Designing a nanobody against a putative glutaredoxin

The target is a putative eukaryotic glutaredoxin, or possibly one domain of it. The nanobody binds, in the model, along an exposed strand and the helices and loops around it.

Target sequence: MSVKSFVDNEIATNKVVLFGKSYCPHCKKAKEAFASIDVTPKVIELDEREDCSDIQDYLGQLTGARSVPRVFVNGKFIGGGDDTVAKVKSGEFKTLVQA

Starting binder: QVQLQESGGGLVQAGGSLRLSCAASGSDFRFIYMGWYRQAPGKEREFVAGIKRFGGTSYADSVKGRFTISRDNAKNTVYLQMNSLKPEDTAVYYCAVSPPGGFFGFGLEPSDYDYWGQGTQVTVSS

Predicted structure:
């Protein structure tokens, strides 16, 4: 399965997807924010994969940055770690999920 | 590269029905947004109906209750059932789709769609 096919399928089949790395502080903060509102994202830990760099390249093409986390809701990109935490705190995240 | 082919247009009497189809071909893909727009002569292209993979449907006020959008994900095809057609529904109808990824939108703006069909003519005679 190509990197494009893998990423596109995960985004298209899961309402909330977080592409991250297991050691990343921003990823941990985003996961904690999701937990605070009882949201369980599909988490893909890139550092545990052989194709980590290729996936980051493709996420860079999709979102404008290779950095993690990359968070998708309802098939579309909503931001990285800071953006996600802010949207959860403001209540905007609930609106994006329901859209 | 995604290619979209609309079909099902034609000439119909006022009060009649038509069913539009739009099939996507190309590489492996799973569309998030699929929709229909229309453009009458001398007017701007306008939203008709949209359907989301993770959500429901949206309709322009002018077609609510008369048009129904649906999709078949296995066939990458979107449909528009048009009932109770009026002369003012006369236009070229375009299908549009959006793949996974890209920045979040609500599927109501043309900028939310990445690929567009070439259009099919619908003509409703009085």
């Amino acid at each position: 399965m190509s990197v494009k096919s893998f990423v596109d399928n995960e985004i298209a089949t899961n309402k909330v997807v977080l592409f991250g790395k297991s050691y990343c502080p921003h990823c941990k903060k985003a996961k904690e924010a999701f937990a605070s509102i009882d949201v369980t994202p599909k988490v893909i830990e890139l550092d545990e994969r052989e194709d980590c760099s290729d996936i980051q390249d493709y996420l860079g093409q999709l979102t404008g940055a290779r950095s993690v986390p990359r968070v998708f809701v309802n098939g579309k990109f909503i931001g990285g770690g800071d953006d996600t935490v802010a949207k959860v705190k403001s209540g905007e995240f609930k609106t994006l999920v329901q859209a | 590269q995604v290619q979209l082919q609309e079909s099902g247009g034609g000439l119909v009497q006022a009060g009649g029905s038509l069913r539009l189809s739009c099939a996507a071909s190309g590489s492996d893909f799973r569309f998030i947004y699929m929709g229909w727009y229309r453009q009458a002569p001398g007017k701007e292209r306008e939203f008709v109906a949209g359907i989301k993979r993770f959500g429901g449907t949206s309709y322009a006020d002018s077609v609510k209750g008369r048009f129904t959008i649906s999709r078949d994900n296995a066939k990458n095809t979107v449909y528009l059932q048009m009932n109770s057609l009026k002369p003012e529904d006369t236009a070229v109808y375009y299908c549009a789709v959006s793949p996974p990824g890209g920045f979040f939108g609500f599927g109501l703006e043309p900028s939310d769609y990445d690929y567009w069909g070439q259009g099919t003519q619908v003509t409703v005679s009085s």

Numbering is sequential along each chain and follows no antibody scheme. All structures and outcomes are computed rather than measured, so read every effect on binding as a prediction.

The binder's CDR3 loop makes backbone hydrogen bonds with target Gly75 and Phe77, while CDR1 and CDR2 lie against the helix carrying target Ala12. Each step mutates the working design, the best binder so far.

1. Problem: The binder takes histidine in place of Tyr33, lysine in place of Arg53 and alanine in place of Phe103. The originals, in CDR1, CDR2 and CDR3 respectively, touch target Lys76, Ala12, and Thr63 with Phe77. What follows?

Solution: The calculation strongly disfavors the variant and finds no reliable pose. Removing the ring that covers target Phe77 may be costly, but the three effects cannot be separated. The starting design stays.

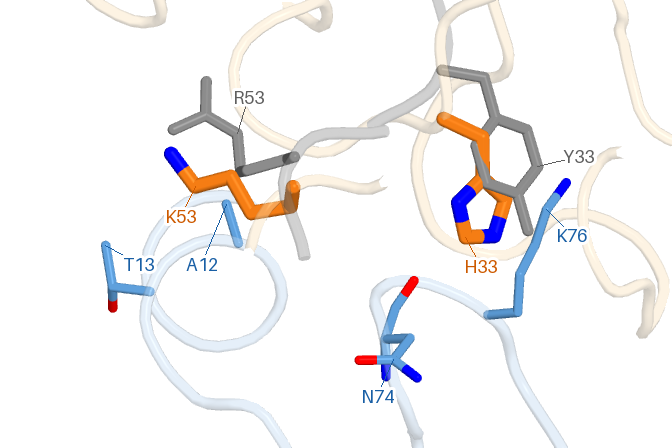
Binder Lys53 and His33 near target Ala12 and Lys76, with old side chains gray, new ones orange and target residues blue. Only one of the repeated predictions is pictured each time, with dashes for its possible hydrogen bonds; the discussion ignores those that don't recur across predictions.

2. Problem: Binder Phe54 contacts target Ala12 through Lys15 and Asn74. Binder Gly102 and Phe104 bond to the backbone of target Phe77, and Phe104 also rests on target Lys76, Ile78 and Leu96. What about valine in place of Phe54, glutamate in place of Gly102 and tyrosine in place of Phe104?

Solution: A large predicted loss rules out the set, whose placement is uncertain. Glutamate might disturb the backbone pairing, or tyrosine might bury a hydroxyl among nonpolar groups.

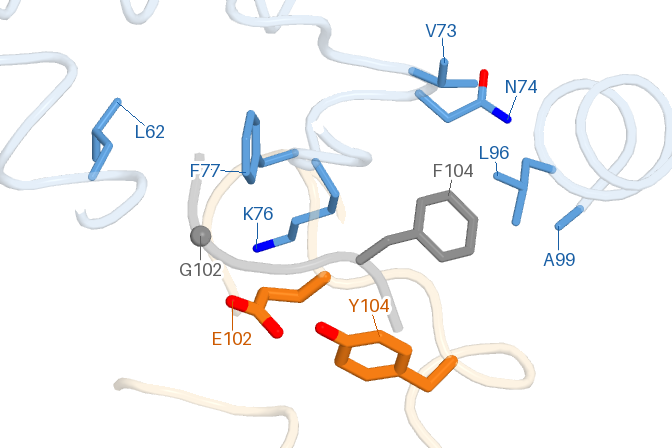
Binder Tyr104 and Glu102, overlaid on the earlier pose, near target Phe77 and Leu96.

3. Problem: How does the binder fare with alanine in place of Tyr33, leucine in place of Phe54 and tyrosine in place of Phe103? The old rings meet target Lys76, the patch around Thr13, and Thr63 with Phe77, respectively.

Solution: It is far inferior by the score and is set aside. No dependable complex emerges, so lost packing on target Lys76 is only one possible cause.

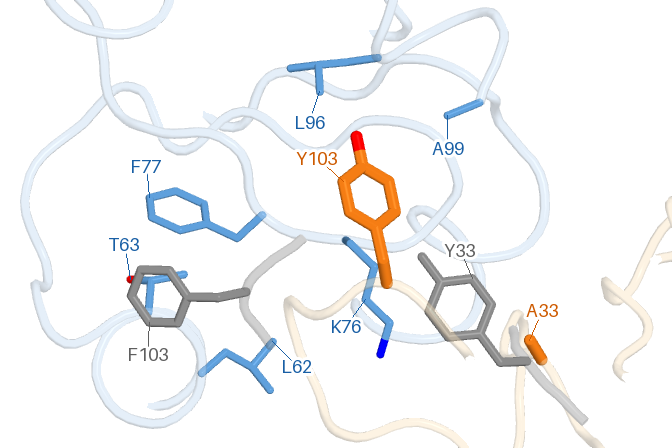
Binder Tyr103 and Ala33, overlaid on the earlier pose, near target Thr63, Lys76 and Phe77.

4. Problem: Binder Arg30 hydrogen-bonds to target Asn9 and, like binder Arg53, touches target Ala12. Binder Lys52 grazes target Ala99. What comes of tyrosine in place of Arg30, leucine in place of Lys52 and aspartate in place of Arg53?

Solution: The predicted loss is large, and the working design stands. The variant cannot be placed with confidence, perhaps because replacing three long, positive side chains alters both charge and reach.

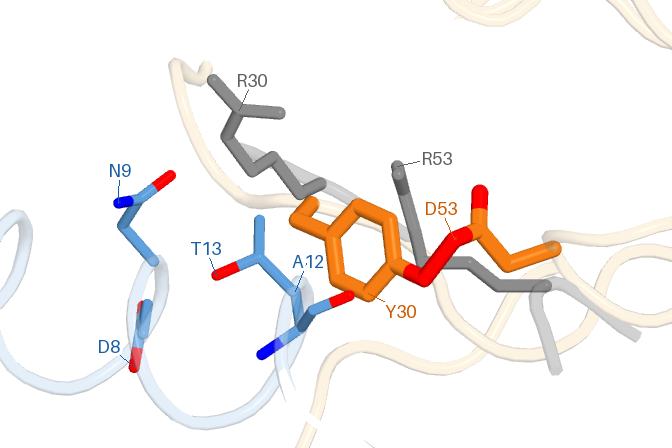
Binder Tyr30 and Asp53, overlaid on the earlier pose, near target Asn9 and Ala12.

5. Problem: This step puts glutamate in place of Asp28, which has no steady contact, valine in place of Lys52, beside target Ala99, and valine in place of Phe54, on the target's Thr13 patch. How does it compare?

Solution: It is heavily disfavored by the calculation and dropped. The pose is unresolved, though valine may be too short for position 54.

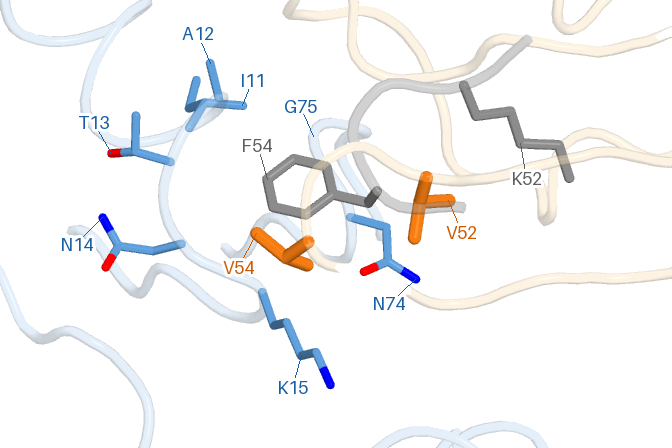
Binder Val54 and Val52 near target Thr13, Lys15 and Asn74.

6. Problem: Binder Ile32 touches target Ala12, Gly75 and Lys76, binder Phe54 covers the target's Thr13 patch, and binder Phe106 meets target Ala99. What happens with valine in place of Ile32, leucine in place of Phe54 and tyrosine in place of Phe106?

Solution: The variant is superior by the score and becomes the working design. Val32 touches only target Ala12, Leu54 keeps target Thr13, Asn14 and Lys15, and Tyr106 spreads over target Thr95, Leu96 and Ala99. Broader contact with the target's last helix may help, but this step isolates no single mutation.

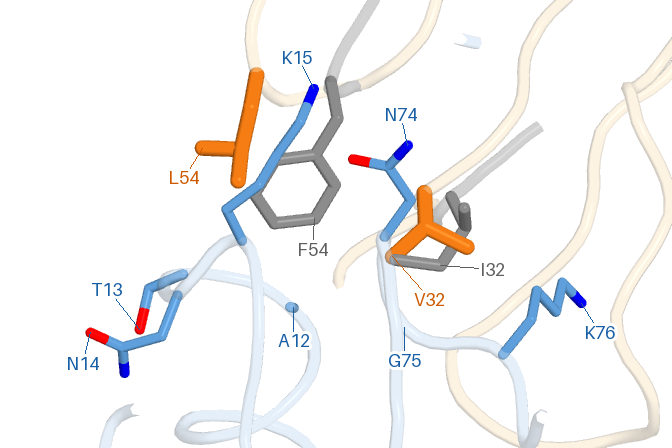
Binder Leu54 and Val32 near target Ala12, Thr13, Asn14 and Lys15.

7. Problem: CDR1 receives leucine in place of Arg30, isoleucine in place of Val32 and aspartate in place of Tyr33. The outgoing residues contact target Asn9, Ala12 and Lys76, respectively. What is the effect?

Solution: The result is a large predicted loss, and none is kept. Aspartate could in principle pair with target Lys76, but no trustworthy pose supports that. Complementary charge may be a poor substitute for ring packing.

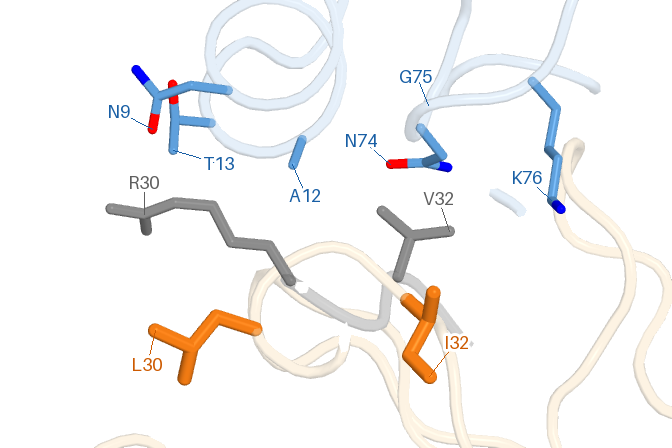
Binder Ile32 and Leu30, overlaid on the earlier pose, near target Asn9 and Ala12.

8. Problem: Binder Ser98 hydrogen-bonds to target Lys76, while binder Phe103 and Phe104 together cover target Thr63, Val73, Lys76 through Ile78, and Leu96. What of threonine in place of Ser98, threonine in place of Phe103 and histidine in place of Phe104?

Solution: By the score, the working design remains far superior. The variant has no settled pose, plausibly because smaller, more polar side chains cover this largely hydrophobic surface poorly.

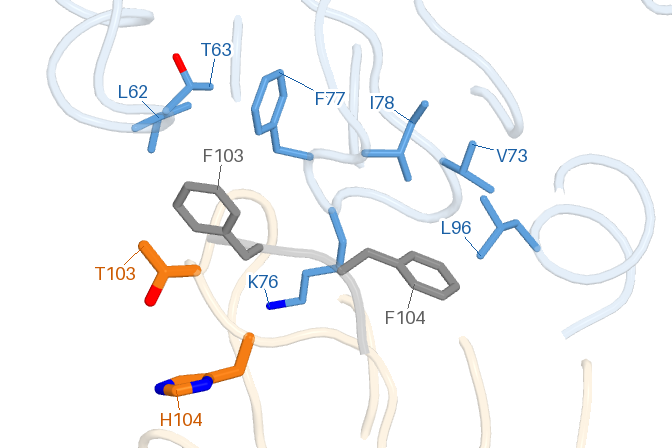
Binder His104 and Thr103, overlaid on the earlier pose, near target Phe77, Ile78 and Leu96.

9. Problem: Binder Arg53 leans on target Ala12. What does histidine in place of Arg53 do alone?

Solution: It is strongly disfavored by the calculation, so arginine stays. No convincing pose remains. Length or positive charge may matter, though the modest contact does not explain so large an effect.

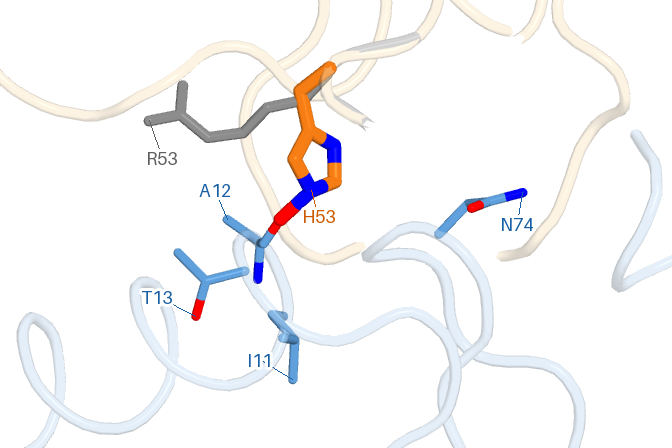
Binder His53 near target Ala12, Thr13 and Asn74.

10. Problem: Binder Leu54 lies against target Thr13, Asn14 and Lys15. How does aspartate in place of Leu54 fare?

Solution: It brings a large predicted loss and leaves the pose uncertain, so leucine is retained. Although these target residues are polar, their carbon portions may need a nonpolar partner, and aspartate is costly to strip of water.

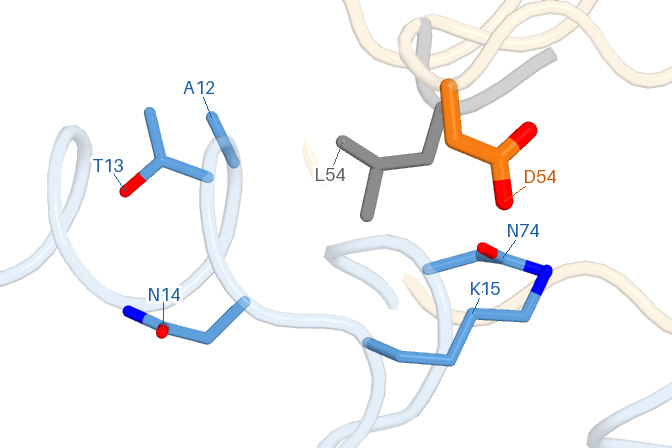
Binder Asp54, overlaid on the earlier pose, near target Thr13, Asn14 and Lys15.

11. Problem: What results from leucine in place of Tyr33, glycine in place of Lys52 and lysine in place of Phe103? The originals touch target Lys76, Ala99, and Thr63 with Phe77, respectively.

Solution: Far inferior by the score, the set is discarded. Without a reliable structure, a loosened CDR2 and lost aromatic packing are both conjectures.

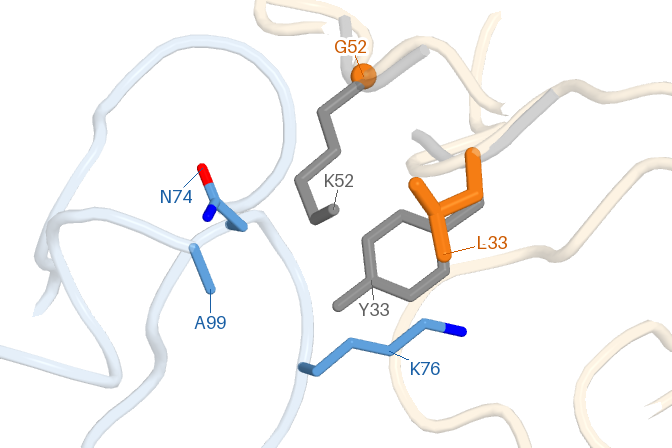
Binder Leu33 and Gly52, overlaid on the earlier pose, near target Lys76 and Ala99.

12. Problem: What does tyrosine in place of Leu54 do to the binder's contact with target Thr13, Asn14 and Lys15?

Solution: The calculation strongly disfavors it, and leucine stays. Tyrosine touches target Thr13 and hydrogen-bonds to its backbone, but loses the other two residues. Since phenylalanine fits here in the starting design, the hydroxyl may be the difficulty, drawing the ring away from the loop.

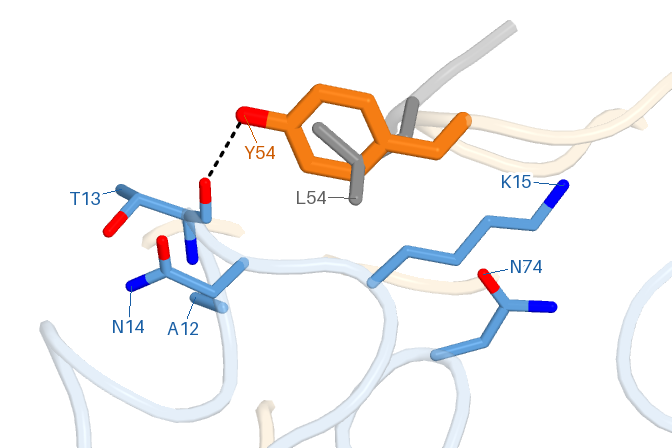
Binder Tyr54 near target Thr13, Asn14 and Lys15.

13. Problem: Binder Tyr33 touches target Lys76, binder Pro100 sits on target Asp8, Ile11 and Ala12, and binder Phe104 covers the patch around target Ile78. What follows from glutamine in place of Tyr33, histidine in place of Pro100 and methionine in place of Phe104?

Solution: A large predicted loss leaves the working design unchanged. No clear binding mode appears. Losing proline may loosen CDR3, and flexible chains may substitute poorly for the two aromatic rings.

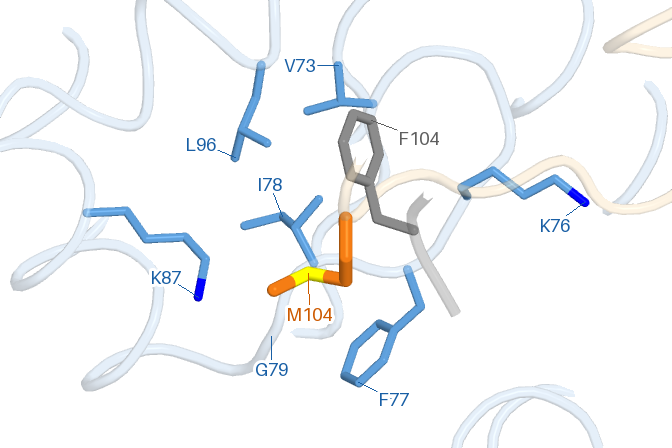
Binder Met104, overlaid on the earlier pose, near target Val73, Ile78 and Leu96.

14. Problem: Binder Arg30 hydrogen-bonds to target Asn9. What is the effect of lysine in place of Arg30?

Solution: This is a predicted gain, and lysine joins the working design. The hydrogen bond disappears, and Lys30 lies along target Asn9, Ala12 and Thr13. Its slimmer tip may fit the helix better while preserving the charge.

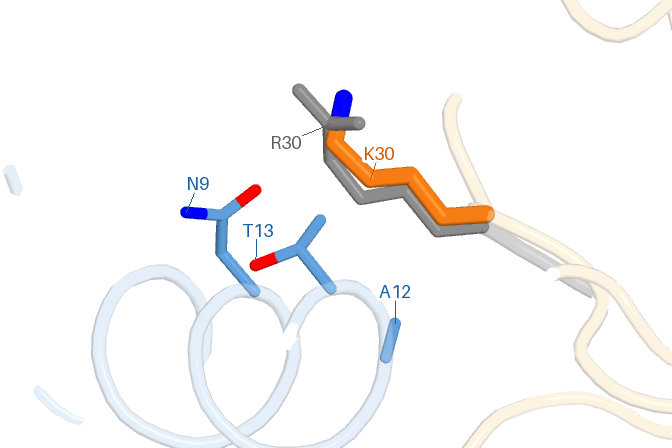
Binder Lys30 near target Asn9, Ala12 and Thr13.

15. Problem: Binder Val32 touches target Ala12. How does isoleucine in place of Val32 compare on its own?

Solution: It is inferior by the score, so valine remains. Isoleucine adds contacts with target Gly75 and Lys76, but binder Pro100 loses target Ala12 and binder Phe104 loses target Val73. The extra carbon seems to nudge CDR3 out of position, trading distant contacts for local ones.

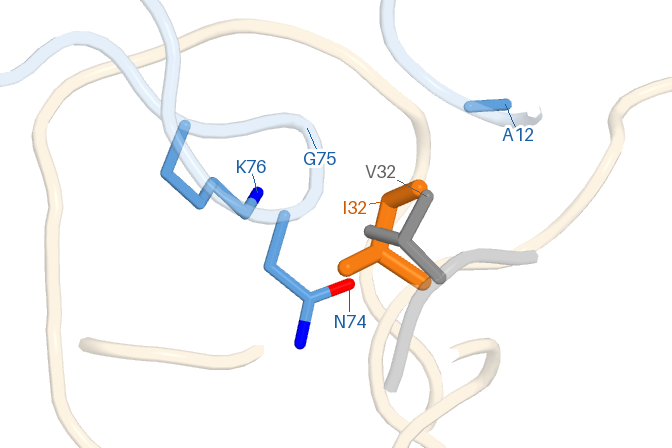
Binder Ile32 near target Ala12, Gly75 and Lys76.

16. Problem: Binder Tyr33 rests against target Lys76. What about leucine in place of Tyr33 alone?

Solution: Leucine is disfavored by the calculation and is not kept. It only brushes target Lys76, suggesting that tyrosine's longer, flat side chain better supports the lysine.

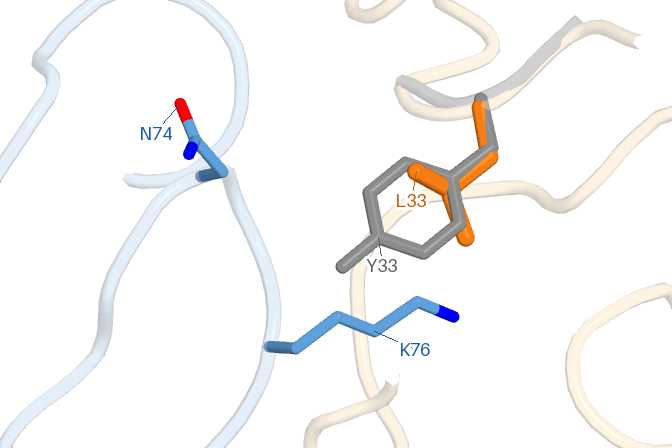
Binder Leu33 near target Asn74 and Lys76.

17. Problem: The backbone of binder Gly101 hydrogen-bonds to target Gly75 and Lys76. What happens with phenylalanine in place of Gly101?

Solution: The predicted loss is large, and glycine stays. The variant finds no credible pose, probably because a bulky ring prevents the close approach or backbone shape that those bonds require.

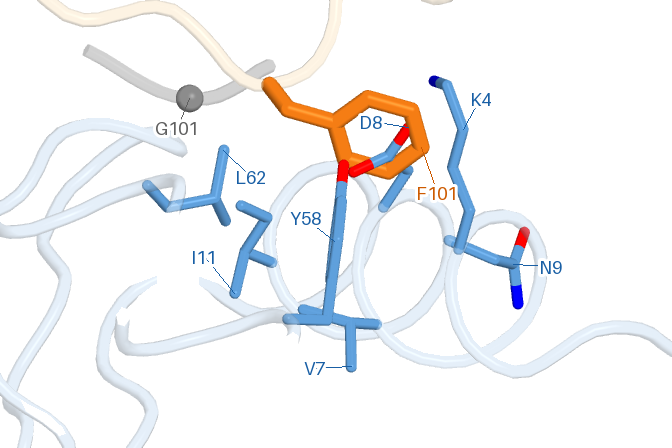
Binder Phe101, overlaid on the earlier pose, near target Val7, Asp8 and Ile11.

The best design overall comes from step 14. It carries lysine in place of Arg30, valine in place of Ile32, leucine in place of Phe54 and tyrosine in place of Phe106. It is superior to the start by the score, and its interface is predicted with moderate confidence.

Final binder: QVQLQESGGGLVQAGGSLRLSCAASGSDFKFVYMGWYRQAPGKEREFVAGIKRLGGTSYADSVKGRFTISRDNAKNTVYLQMNSLKPEDTAVYYCAVSPPGGFFGYGLEPSDYDYWGQGTQVTVSS

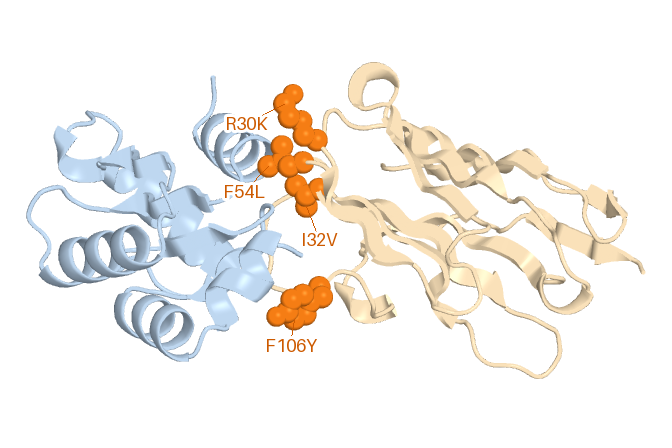
The final complex, with the target pale blue, the binder pale orange and side chains that differ from the start as orange spheres.

The predictions favor a binder whose CDR3 pairs with the backbone of target Gly75 and Phe77, using glycines at binder positions 101 and 102. Binder Pro100, Phe103, Phe104 and Tyr106 supply the surrounding packing, although none is tested alone. Target Lys76 is held by hydrogen bonds from binder Ser98 and the CDR3 backbone, and by the ring of binder Tyr33.

Along the target's first helix and the following loop, the predictions favor binder lysine at 30, compact valine at 32, arginine at 53 and nonpolar leucine at 54. They disfavor added bulk at 32 or 101, leucine at 33, histidine at 53, and aspartate or tyrosine at 54, as well as every tested combination that replaces binder Phe103 or Phe104.